# FliL (*Paenibacillus larvae*) antibody Fv: mutation log

FliL is a membrane protein associated with the bacterial flagellar motor. The target here was a stretch of FliL from *Paenibacillus larvae*, and the binder was an antibody Fv. Structures and binding effects alike were computed, not measured: each call rests on how a structure prediction model judged the interface.

Target, FliL: MVKDVTTNLASPGTFVKVSFAFEMDSKKAKADLENLLDSRVKGTIIRTLSDMTAEQVQGSKGQDNLTKTLEKLINDQIKEGKVRQVSITDIVVQ

Starting binder, heavy and light chains: VH: EVQLQQPGPVLVKPGASVRMSCKASGYIFTYDRFNWVKQSHGKSLEWIGIIVPALGTLKYNQKFKGKATLTVDTSSSTAYMELNSLTSEDSAVYYCTRENGYSKDGEYKIYWGQGTSVTVSS VL: DVVLTQTPLSLPVNIGDQASISCKSTKSEFEEIDDIFIDWYLQKPGQSPQLLIYLNSERASGVPDRFSGSGSGTDFTLKISRVEAEDLGVYYCFQEIPPRTFGSGTKLEIK

In silico complex, binder last:
């Protein structure tokens, strides 16, 4: 499942478009994520991106920290099953 | 149930530095977000900055760059803010906040300390 | 520079009145971003701020349903359907999207 997010970064006057792919371990975990995706999961993604600079979002270490952080924070919200992996499939910083 | 403990009022001289603590109850997740907020008497709230250990984030409001320094000691579950080169304009109440994200029940967990009053006086 | 402008700055009401507080962001129109996240806080005299509304419209735990948040783009509103004495204090909006900033504040007071 894929989600596109556009938001400001911590750097003034800078924003990012990021496409995320979510790998779920079950249909139940997928259903949980779909129910939350336009609510508190979207909020989680935007807050996390907003905490990062353009430099962090464009670097491999920053991207690894981002995806690992989102895996943890989203899994805290999933009732059964889990998000196995969060991947960045596209990123544009402006 | 106190989630964040801040020290009581401090009186400091102009030109000095002050380092204030924000002791979190329980275990600090590296994904916790810690903010600091200034409130001068009779004025609005001002966001100072944020530290997020898991992301390596340390970001300041431009107004407070060079004035404030934020750190977190996870072994002691304590966030710190240091203010340097104090002037009377730094006299304010300083709050720390801790955000734990969402619970499975959908509650957004954010906690505020009770504030530390800093008075800069000659 | 982004400024959150709240109106009114002072809102005297009687108990039972409806109250409405506006929060406007000066965000640039050239930015193509998703929703601006506005949180609303109440600060009662002598207390730390308390979260009322997050994600523009979601009530925090324990917040009565007489509080509602709405808005999109750059214009956001907090409404109290029937003011009670415990609602007195200063209300602040806060923009989660950088630059993070608080609104100017609105003091709700009884006539």
């Amino acid at each position: 499942m894929v989600k596109d997010v556009t938001t400001n970064l911590a750097s003034p006057g800078t924003f990012v478009k990021v496409s995320f792919a979510f790998e779920m371990d079950s249909k139940k975990a997928k259903a949980d994520l779909e129910n939350l995706l336009d609510s508190r999961v979207k909020g989680t993604i935007i807050r996390t991106l907003s905490d990062m600079t353009a430099e962090q979002v464009q670097g491999s270490k920053g991207q690894d920290n981002l995806t690992k952080t989102l895996e943890k924070l989203i899994n805290d919200q999933i009732k059964e099953g889990k998000v196995r992996q969060v991947s960045i499939t596209d990123i544009v910083v402006q | 149930e106190v989630q964040l403990q801040q020290p009581g009022p401090v009186l400091v001289k102009p030109g000095a530095s002050v380092r204030m603590s924000c002791k979190a109850s329980g275990y600090i997740f590296t994904y916790d977000r810690f903010n600091w907020v200034k409130q001068s008497h009779g004025k609005s709230l001002e966001w100072i900055g944020i530290i997020v250990p898991a992301l390596g984030t340390l970001k300041y409001n431009q107004k407070f760059k060079g004035k404030a320094t934020l750190t977190v000691d996870t072994s002691s579950s304590t966030a710190y803010m240091e203010l340097n080169s104090l002037t009377s304009e730094d006299s304010a109440v300083y709050y720390c906040t801790r955000e734990n994200g969402y619970s499975k029940d959908g509650e957004y967990k954010i906690y505020w300390g009770q504030g530390t009053s800093v008075t800069v006086s000659s | 520079d982004v400024v959150l402008t709240q109106t009114p700055l002072s809102l005297p009401v009687n108990i039972g009145d409806q109250a409405s507080i506006s929060c406007k962001s000066t965000k640039s129109e050239f930015e193509e971003i998703d929703d601006i996240f506005i949180d609303w806080y109440l600060q009662k005299p002598g207390q730390s701020p308390q979260l009322l509304i997050y994600l523009n419209s979601e009530r925090a735990s324990g917040v009565p349903d007489r509080f509602s948040g709405s808005g999109s783009g750059t214009d956001f509103t907090l409404k109290i359907s029937r003011v009670e004495a415990e609602d007195l204090g200063v209300y602040y909006c806060f923009q989660e999207i950088p630059p993070r900033t608080f609104g100017s504040g609105t003091k709700l007071e009884i006539k």

Binder residues carry the prefix H: or L:, and residues without a prefix belong to the target. Numbering is sequential along each chain.

## The site

The modelled site was mostly helical, spanning Arg40 to Asp51 and Asn65 to Gln77, with Thr6 to Ala10 and Phe15 alongside. It was rich in positive charge (Arg40, Lys42, Arg47, Lys72), with Asp51 and Asp76 as acidic exceptions. In the starting binder, H:Arg33 and L:Arg100 paired with Asp51, while L:Asp39 and L:Glu96 paired with Arg47. H:Tyr31 and H:Leu55 lay against the second helix. This binder was the first incumbent.

## Trial 1: H:p.Leu55Arg, L:p.Asp39Ser, L:p.Pro98Leu

H:Leu55 packed on Thr48, Asn65 and Thr69, and its backbone hydrogen-bonded to Gln56. L:Asp39 formed a salt bridge with Arg47. L:Pro98 packed on Asn8, Leu9, Ala10 and Ser50, with a backbone hydrogen bond to Asn8.

With the incumbent as the baseline, the triple mutation was predicted to lower affinity for the target by a large margin, so the incumbent stayed. The variant could not be placed reliably, leaving no new contacts to read. Loss of the negative charge facing Arg47 may have contributed.

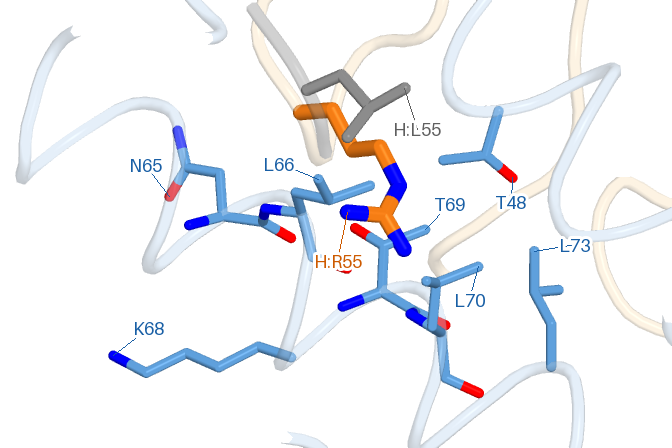
H:p.Leu55Arg near Thr48, Asn65 and Thr69, with the old side chain in gray, the new one in orange and the target in blue. In every panel, a dashed line is a polar contact in that particular model; the text goes by what most predictions agree on, which may be fewer bonds.

## Trial 2: H:p.Arg33Ala, L:p.Phe37Tyr

H:Arg33 packed on Arg47 and formed a salt bridge with Asp51. L:Phe37 packed on Lys42, Gly43 and Ile46.

The double variant behaved as a severely compromised binder in the prediction, and the incumbent stayed. Its pose was too uncertain to give new contacts. Alanine cannot pair with Asp51, which may explain part of the loss.

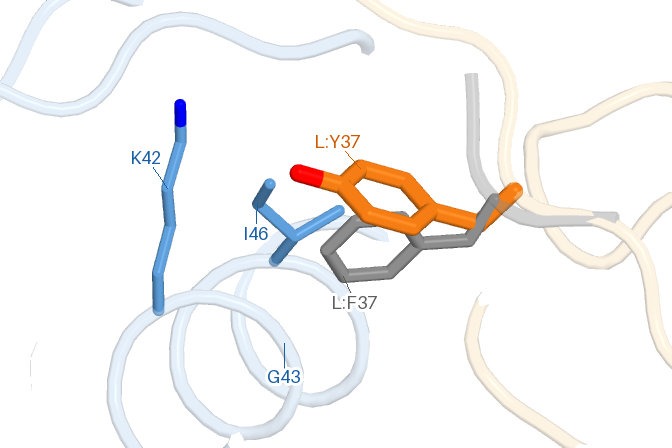
L:p.Phe37Tyr beside Lys42, Gly43 and Ile46.

## Trial 3: H:p.Thr57Val, H:p.Tyr102Phe

H:Thr57 packed on Asp51, and its side chain hydrogen-bonded to that residue's backbone. H:Tyr102 packed on Arg40 and Gln77 and hydrogen-bonded to Arg47.

After both mutations, the binder was predicted to bind tighter, and it became the new incumbent. H:Val57 packed on Asp51 and Met52. H:Phe102 kept Arg40 and Gln77 but lost the bond to Arg47. Elsewhere, the backbone of H:Gly56 gained a hydrogen bond to Gln56. An apolar side chain probably suited Met52, though the two mutations were not separated.

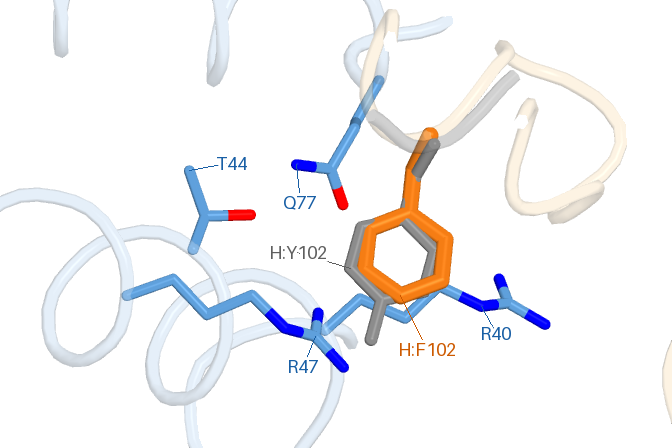
H:p.Tyr102Phe among Arg40, Thr44, Arg47 and Gln77.

## Trial 4: H:p.Leu55Glu, H:p.Asn100Phe, L:p.Glu31Gly

H:Leu55 now packed on Thr48, Met52, Asn65 and Thr69, and kept its backbone bond to Gln56. H:Asn100 made only slight contact with Leu73, and L:Glu31 had no stable target contact.

With the incumbent as the baseline, this combination was predicted to lower affinity for the target greatly, and it was dropped. No dependable pose emerged. A charged side chain in place of apolar leucine may have fitted poorly, as it may have in trial 1.

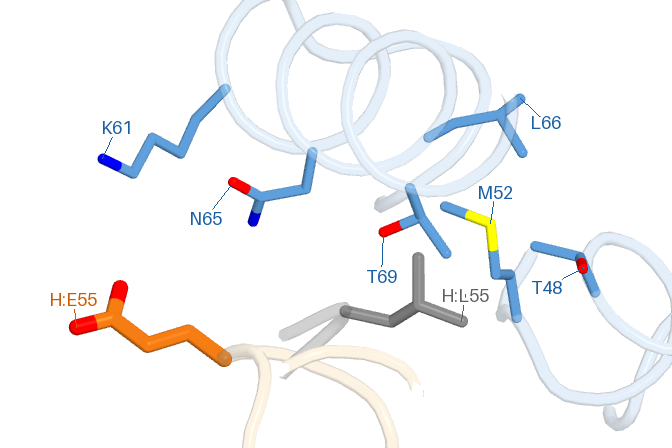
H:p.Leu55Glu near Thr48, Met52, Asn65 and Thr69.

## Trial 5: H:p.Gly106Ser, L:p.Glu32Asn, L:p.Pro98Met

H:Gly106 lay at the edge of contact with Arg40. L:Glu32 packed on Phe15, and L:Pro98 on Ala10 and Ser50.

The triple variant behaved as a much weaker binder in the prediction, so the incumbent stayed. Its new contacts could not be resolved. Methionine is longer and more flexible than proline, which may have disturbed the contact at Ala10 and Ser50.

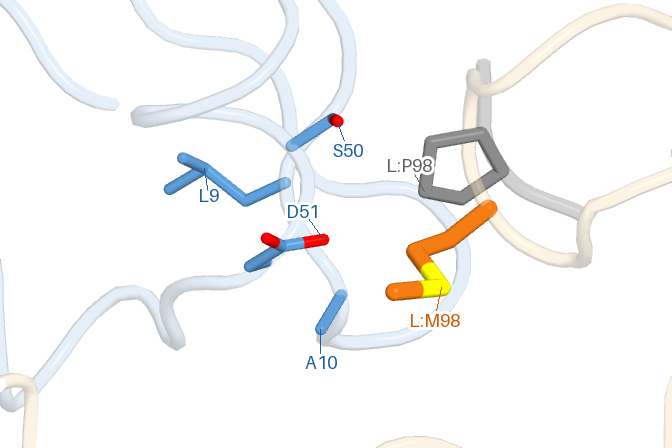
L:p.Pro98Met beside Leu9, Ala10, Ser50 and Asp51.

## Trial 6: H:p.Gly106Thr, H:p.Glu107Asp

H:Gly106 still only grazed Arg40, and H:Glu107 had no stable target contact.

After these mutations, the binder was predicted to bind far more loosely, and the incumbent stayed. The backbone of H:Thr106 hydrogen-bonded to Arg40, and H:Asp107 came into marginal contact with the same residue. These contacts do not explain the loss.

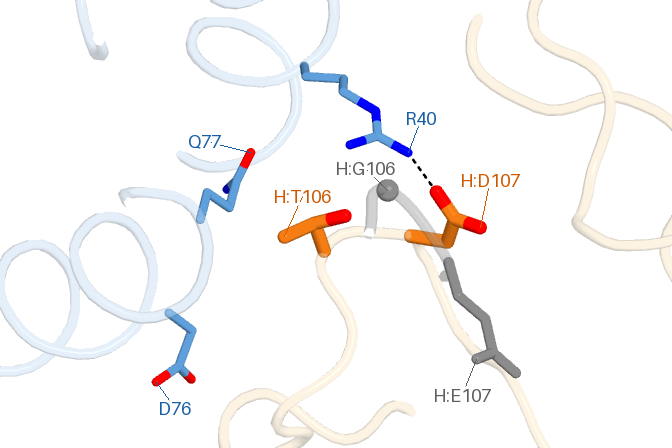
H:p.Gly106Thr and H:p.Glu107Asp near Arg40, Asp76 and Gln77.

## Trial 7: H:p.Tyr31Asp, H:p.Ser103Phe, L:p.Phe30Val, L:p.Leu55Ala

H:Tyr31 packed on Thr69 and Lys72. The other three made light contacts: H:Ser103 with Asp76 and Gln77, L:Phe30 with Asn8 and Gly13 to Phe15, and L:Leu55 with Ser39, Gly43 and Arg47.

With the incumbent as the baseline, the four mutations together were predicted to lower affinity for the target by a wide margin, and they were not kept. The model gave no trustworthy pose. Loss of the aromatic ring at H:31 may have mattered.

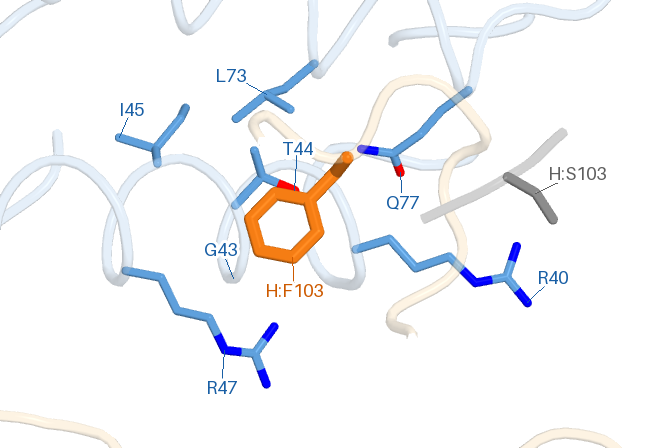
H:p.Ser103Phe among Arg40, Thr44, Leu73 and Gln77.

## Trial 8: H:p.Arg33Gln, L:p.Phe30Trp

H:Arg33 packed on Arg47, hydrogen-bonded through its side chain to that residue's backbone, and formed a salt bridge with Asp51. L:Phe30 lightly touched Asn8 and Gly13 to Phe15.

The double variant behaved as a badly compromised binder in the prediction, and the incumbent stayed. H:Gln33 kept only a faint contact with Asp51, while L:Trp30 packed on Gly13. L:Glu31 gained a hydrogen bond to Asn8. Neutral glutamine cannot form the salt bridge, a likely part of the loss.

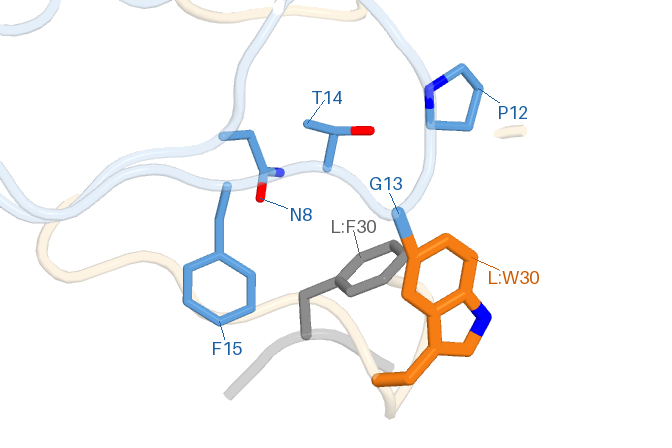
L:p.Phe30Trp near Asn8, Gly13, Thr14 and Phe15.

## Trial 9: H:p.Tyr31Lys, H:p.Tyr108Phe

H:Tyr31 packed on Thr69 and Lys72, and H:Tyr108 on Arg47.

After this pair of mutations, the binder was predicted to bind more loosely, and the incumbent stayed. H:Lys31 packed on Leu73 and formed a salt bridge with Asp76, while H:Phe108 still packed on Arg47. The new salt bridge may not have made up for the lost aromatic packing on Thr69 and Lys72.

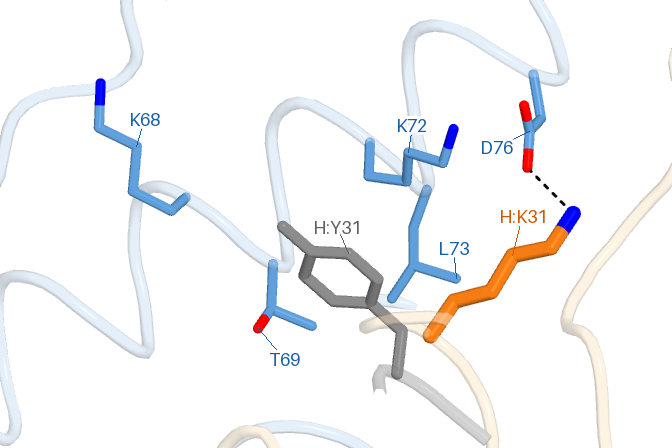
H:p.Tyr31Lys beside Thr69, Lys72, Leu73 and Asp76.

## Trial 10: H:p.Val57Lys, L:p.Ile33Gln, L:p.Asp35Ser

H:Val57 packed on Asp51 and Met52, and L:Ile33 on Asn8 and Phe15. L:Asp35 lay at the margin of contact with Lys42.

With the incumbent as the baseline, this set was predicted to lower affinity for the target severely, and it was set aside. The pose was too uncertain to interpret. Two apolar contact residues had become polar or charged, which probably weakened the packing.

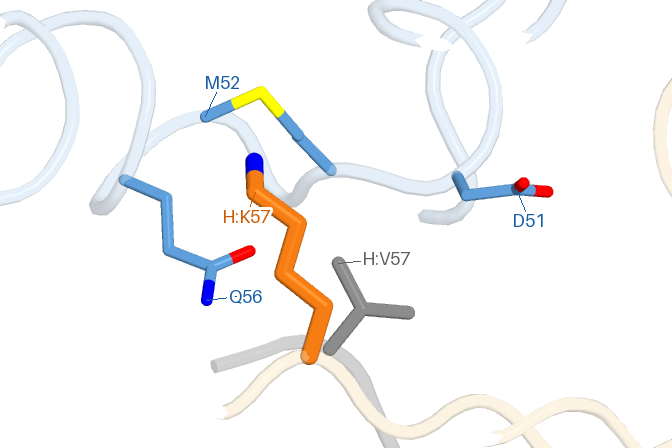
H:p.Val57Lys near Asp51, Met52 and Gln56.

## Trial 11: H:p.Gly106Asn, L:p.Asp34Glu, L:p.Asp39Trp

H:Gly106 grazed Arg40. L:Asp34 formed a salt bridge with Lys42, and L:Asp39 one with Arg47.

The triple variant behaved as a compromised binder in the prediction, so the incumbent stayed. H:Asn106 hydrogen-bonded to Arg40, and L:Glu34 kept the salt bridge with Lys42. L:Trp39 packed on Arg47 but could not replace the lost salt bridge, a plausible cause of the decline.

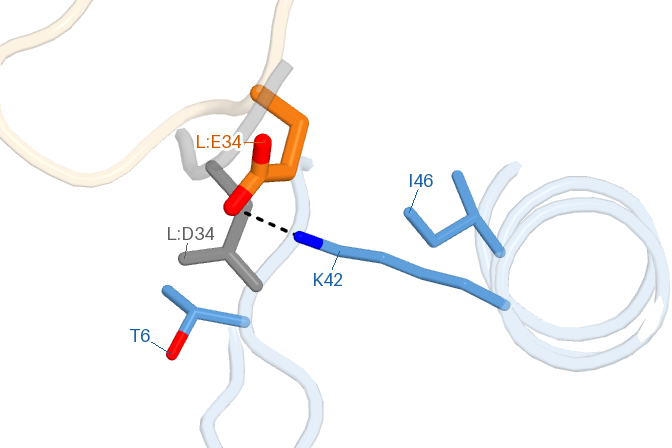
L:p.Asp34Glu beside Thr6, Lys42 and Ile46.

## Trial 12: H:p.Phe102Tyr, H:p.Glu107Asp, L:p.Glu32Tyr

H:Phe102 packed on Arg40 and Gln77, H:Glu107 had no stable target contact, and L:Glu32 packed on Phe15.

After these mutations, the binder was predicted to bind tighter, and it became the new incumbent. H:Tyr102 packed on the same two residues without regaining the bond to Arg47, and H:Asp107 still had no stable contact. L:Tyr32 packed on Phe15, where an aromatic ring plausibly suited the apolar surface better than a charge.

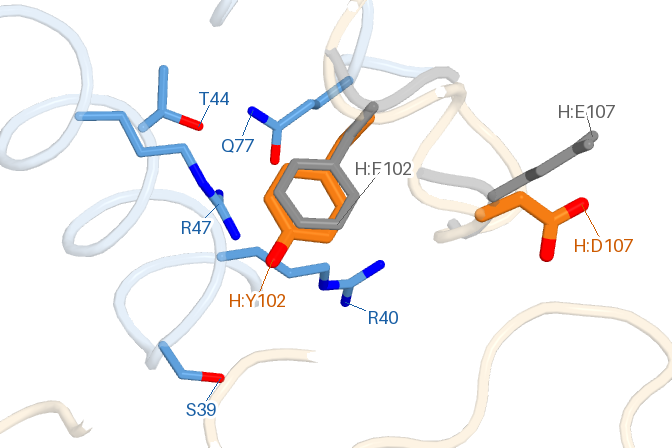
H:p.Phe102Tyr and H:p.Glu107Asp near Arg40, Thr44, Arg47 and Gln77.

## Trial 13: H:p.Ile28Leu, H:p.Ser103Thr, L:p.Glu96Asp, L:p.Ile97Phe

H:Ile28 packed on Lys72, and H:Ser103 lightly touched Asp76 and Gln77. L:Glu96 packed on Arg47 and formed a salt bridge with it. L:Ile97 packed on Ser50.

With the incumbent as the baseline, the four mutations were predicted to raise affinity for the target, and they were carried forward. H:Leu28 held Lys72, H:Thr103 also brushed Arg40, and L:Asp96 kept its salt bridge. H:Glu99 gained another with Arg47. L:Phe97 packed on both Asn8 and Ser50, and its larger side chain may have helped.

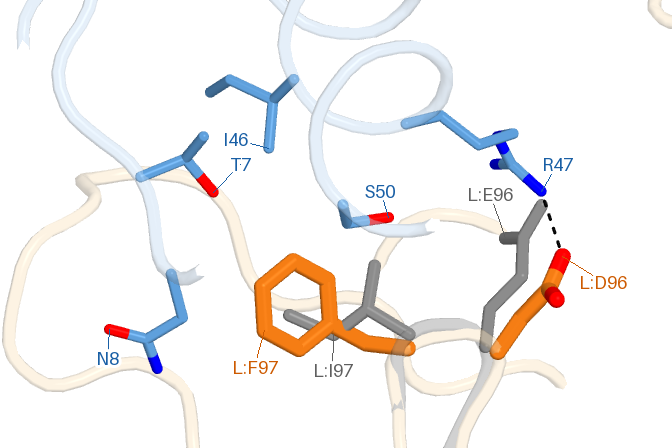
L:p.Ile97Phe and L:p.Glu96Asp near Asn8, Ile46, Arg47 and Ser50.

## Trial 14: H:p.Ile50Val, L:p.Glu29Asp, L:p.Phe37Met, L:p.Asp96Arg

H:Ile50 and L:Glu29 made slight contacts with Asp51 and Asn8, respectively. L:Phe37 packed on Ile46 and Arg47, and L:Asp96 formed a salt bridge with Arg47.

The quadruple variant behaved as a compromised binder in the prediction, and the incumbent stayed. H:Val50 packed on Asp51, but L:Asp29 and L:Met37 had no stable contact. L:Arg96 placed a positive charge close to Arg47, and repulsion there probably contributed. The H:Glu99 salt bridge was also lost.

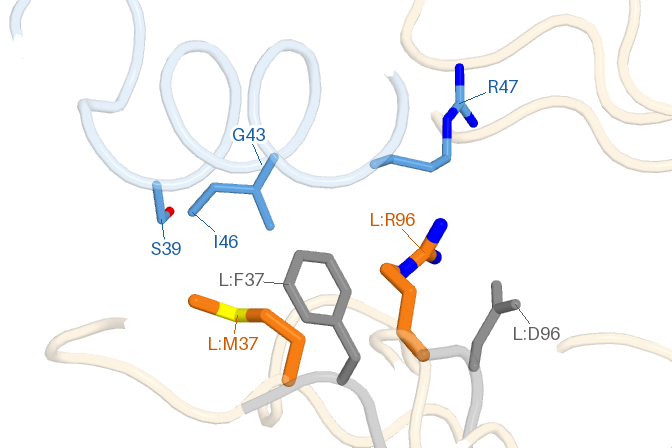
L:p.Phe37Met and L:p.Asp96Arg beside Gly43, Ile46 and Arg47.

## Trial 15: H:p.Arg33Lys, H:p.Ala54Lys, H:p.Leu55Ile, L:p.Phe37Ile

H:Arg33 packed on Arg47 and paired with Asp51. H:Ala54 lightly touched Asn65 and Thr69. H:Leu55 packed on Thr48 and Thr69, with its backbone bonded to Gln56. L:Phe37 packed on Ile46 and Arg47.

After these mutations, the binder was predicted to bind far more loosely, and the incumbent stayed. H:Lys33 kept the salt bridge, and L:Ile37 kept both its contacts. H:Ile55 kept its backbone bond but packed on Asn65 instead of Thr48 and Thr69, and that altered packing may have contributed.

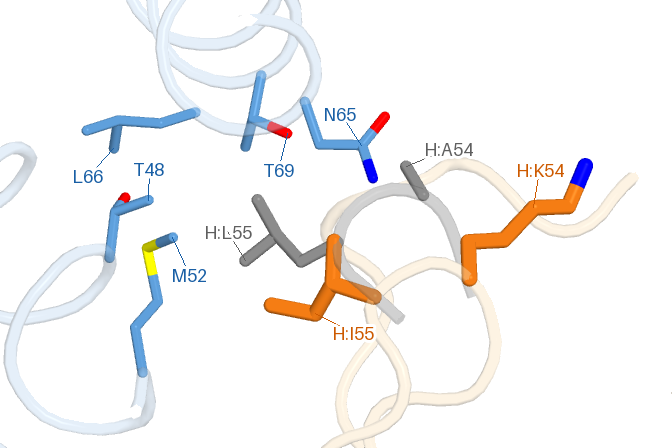
H:p.Leu55Ile and H:p.Ala54Lys near Thr48, Asn65 and Thr69.

## Final design

The incumbent from trial 13 was the overall best, predicted to bind far more tightly than the starting binder, with a confidently modelled interface. Whether it binds in reality is unknown.

Final binder, heavy and light chains: VH: EVQLQQPGPVLVKPGASVRMSCKASGYLFTYDRFNWVKQSHGKSLEWIGIIVPALGVLKYNQKFKGKATLTVDTSSSTAYMELNSLTSEDSAVYYCTRENGYTKDGDYKIYWGQGTSVTVSS VL: DVVLTQTPLSLPVNIGDQASISCKSTKSEFEYIDDIFIDWYLQKPGQSPQLLIYLNSERASGVPDRFSGSGSGTDFTLKISRVEAEDLGVYYCFQDFPPRTFGSGTKLEIK

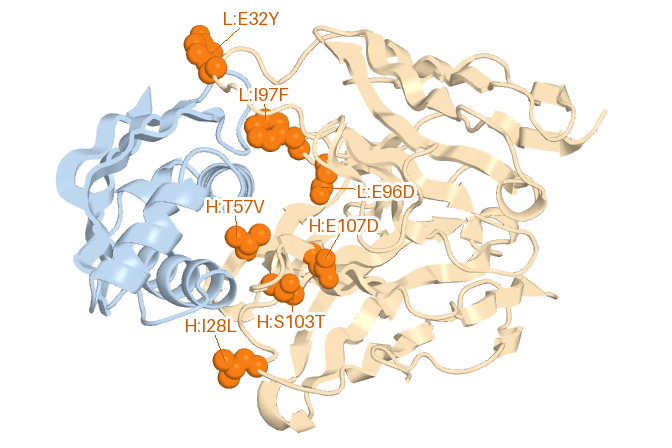
The final complex, with the target in pale blue, the binder in pale orange and the side chains that differ from the start as orange spheres.

## What this target wants from a binder

The predictions favored acidic side chains facing the basic first helix. In the final model, L:Asp96 and H:Glu99 paired with Arg47, and L:Asp34 with Lys42. At L:96 both acids were tolerated, while the set containing arginine lost ground. Both sets that removed the acid at L:39 also did worse.

Asp51 called for the opposite charge. H:Arg33 and L:Arg100 supplied it, and every set that replaced H:Arg33 was predicted to be far worse, even with lysine keeping the salt bridge.

Along the second helix, the predictions favored tyrosine at H:31 and leucine at H:55. Charged replacements at either position came with losses, as did isoleucine at H:55. Valine at H:57 suited the surface by Asp51 and Met52, whereas the set with lysine there failed. At H:102, either tyrosine or phenylalanine could pack on Arg40 and Gln77.

On the light chain, aromatic residues at L:32, L:37 and L:97 were favored near Phe15, Ile46 and Asn8, respectively. It seemed safest to leave L:Pro98 and H:Gly106 alone, since every set that changed them did worse. Most mutations were tested in groups, so these are leanings for each position, not isolated effects.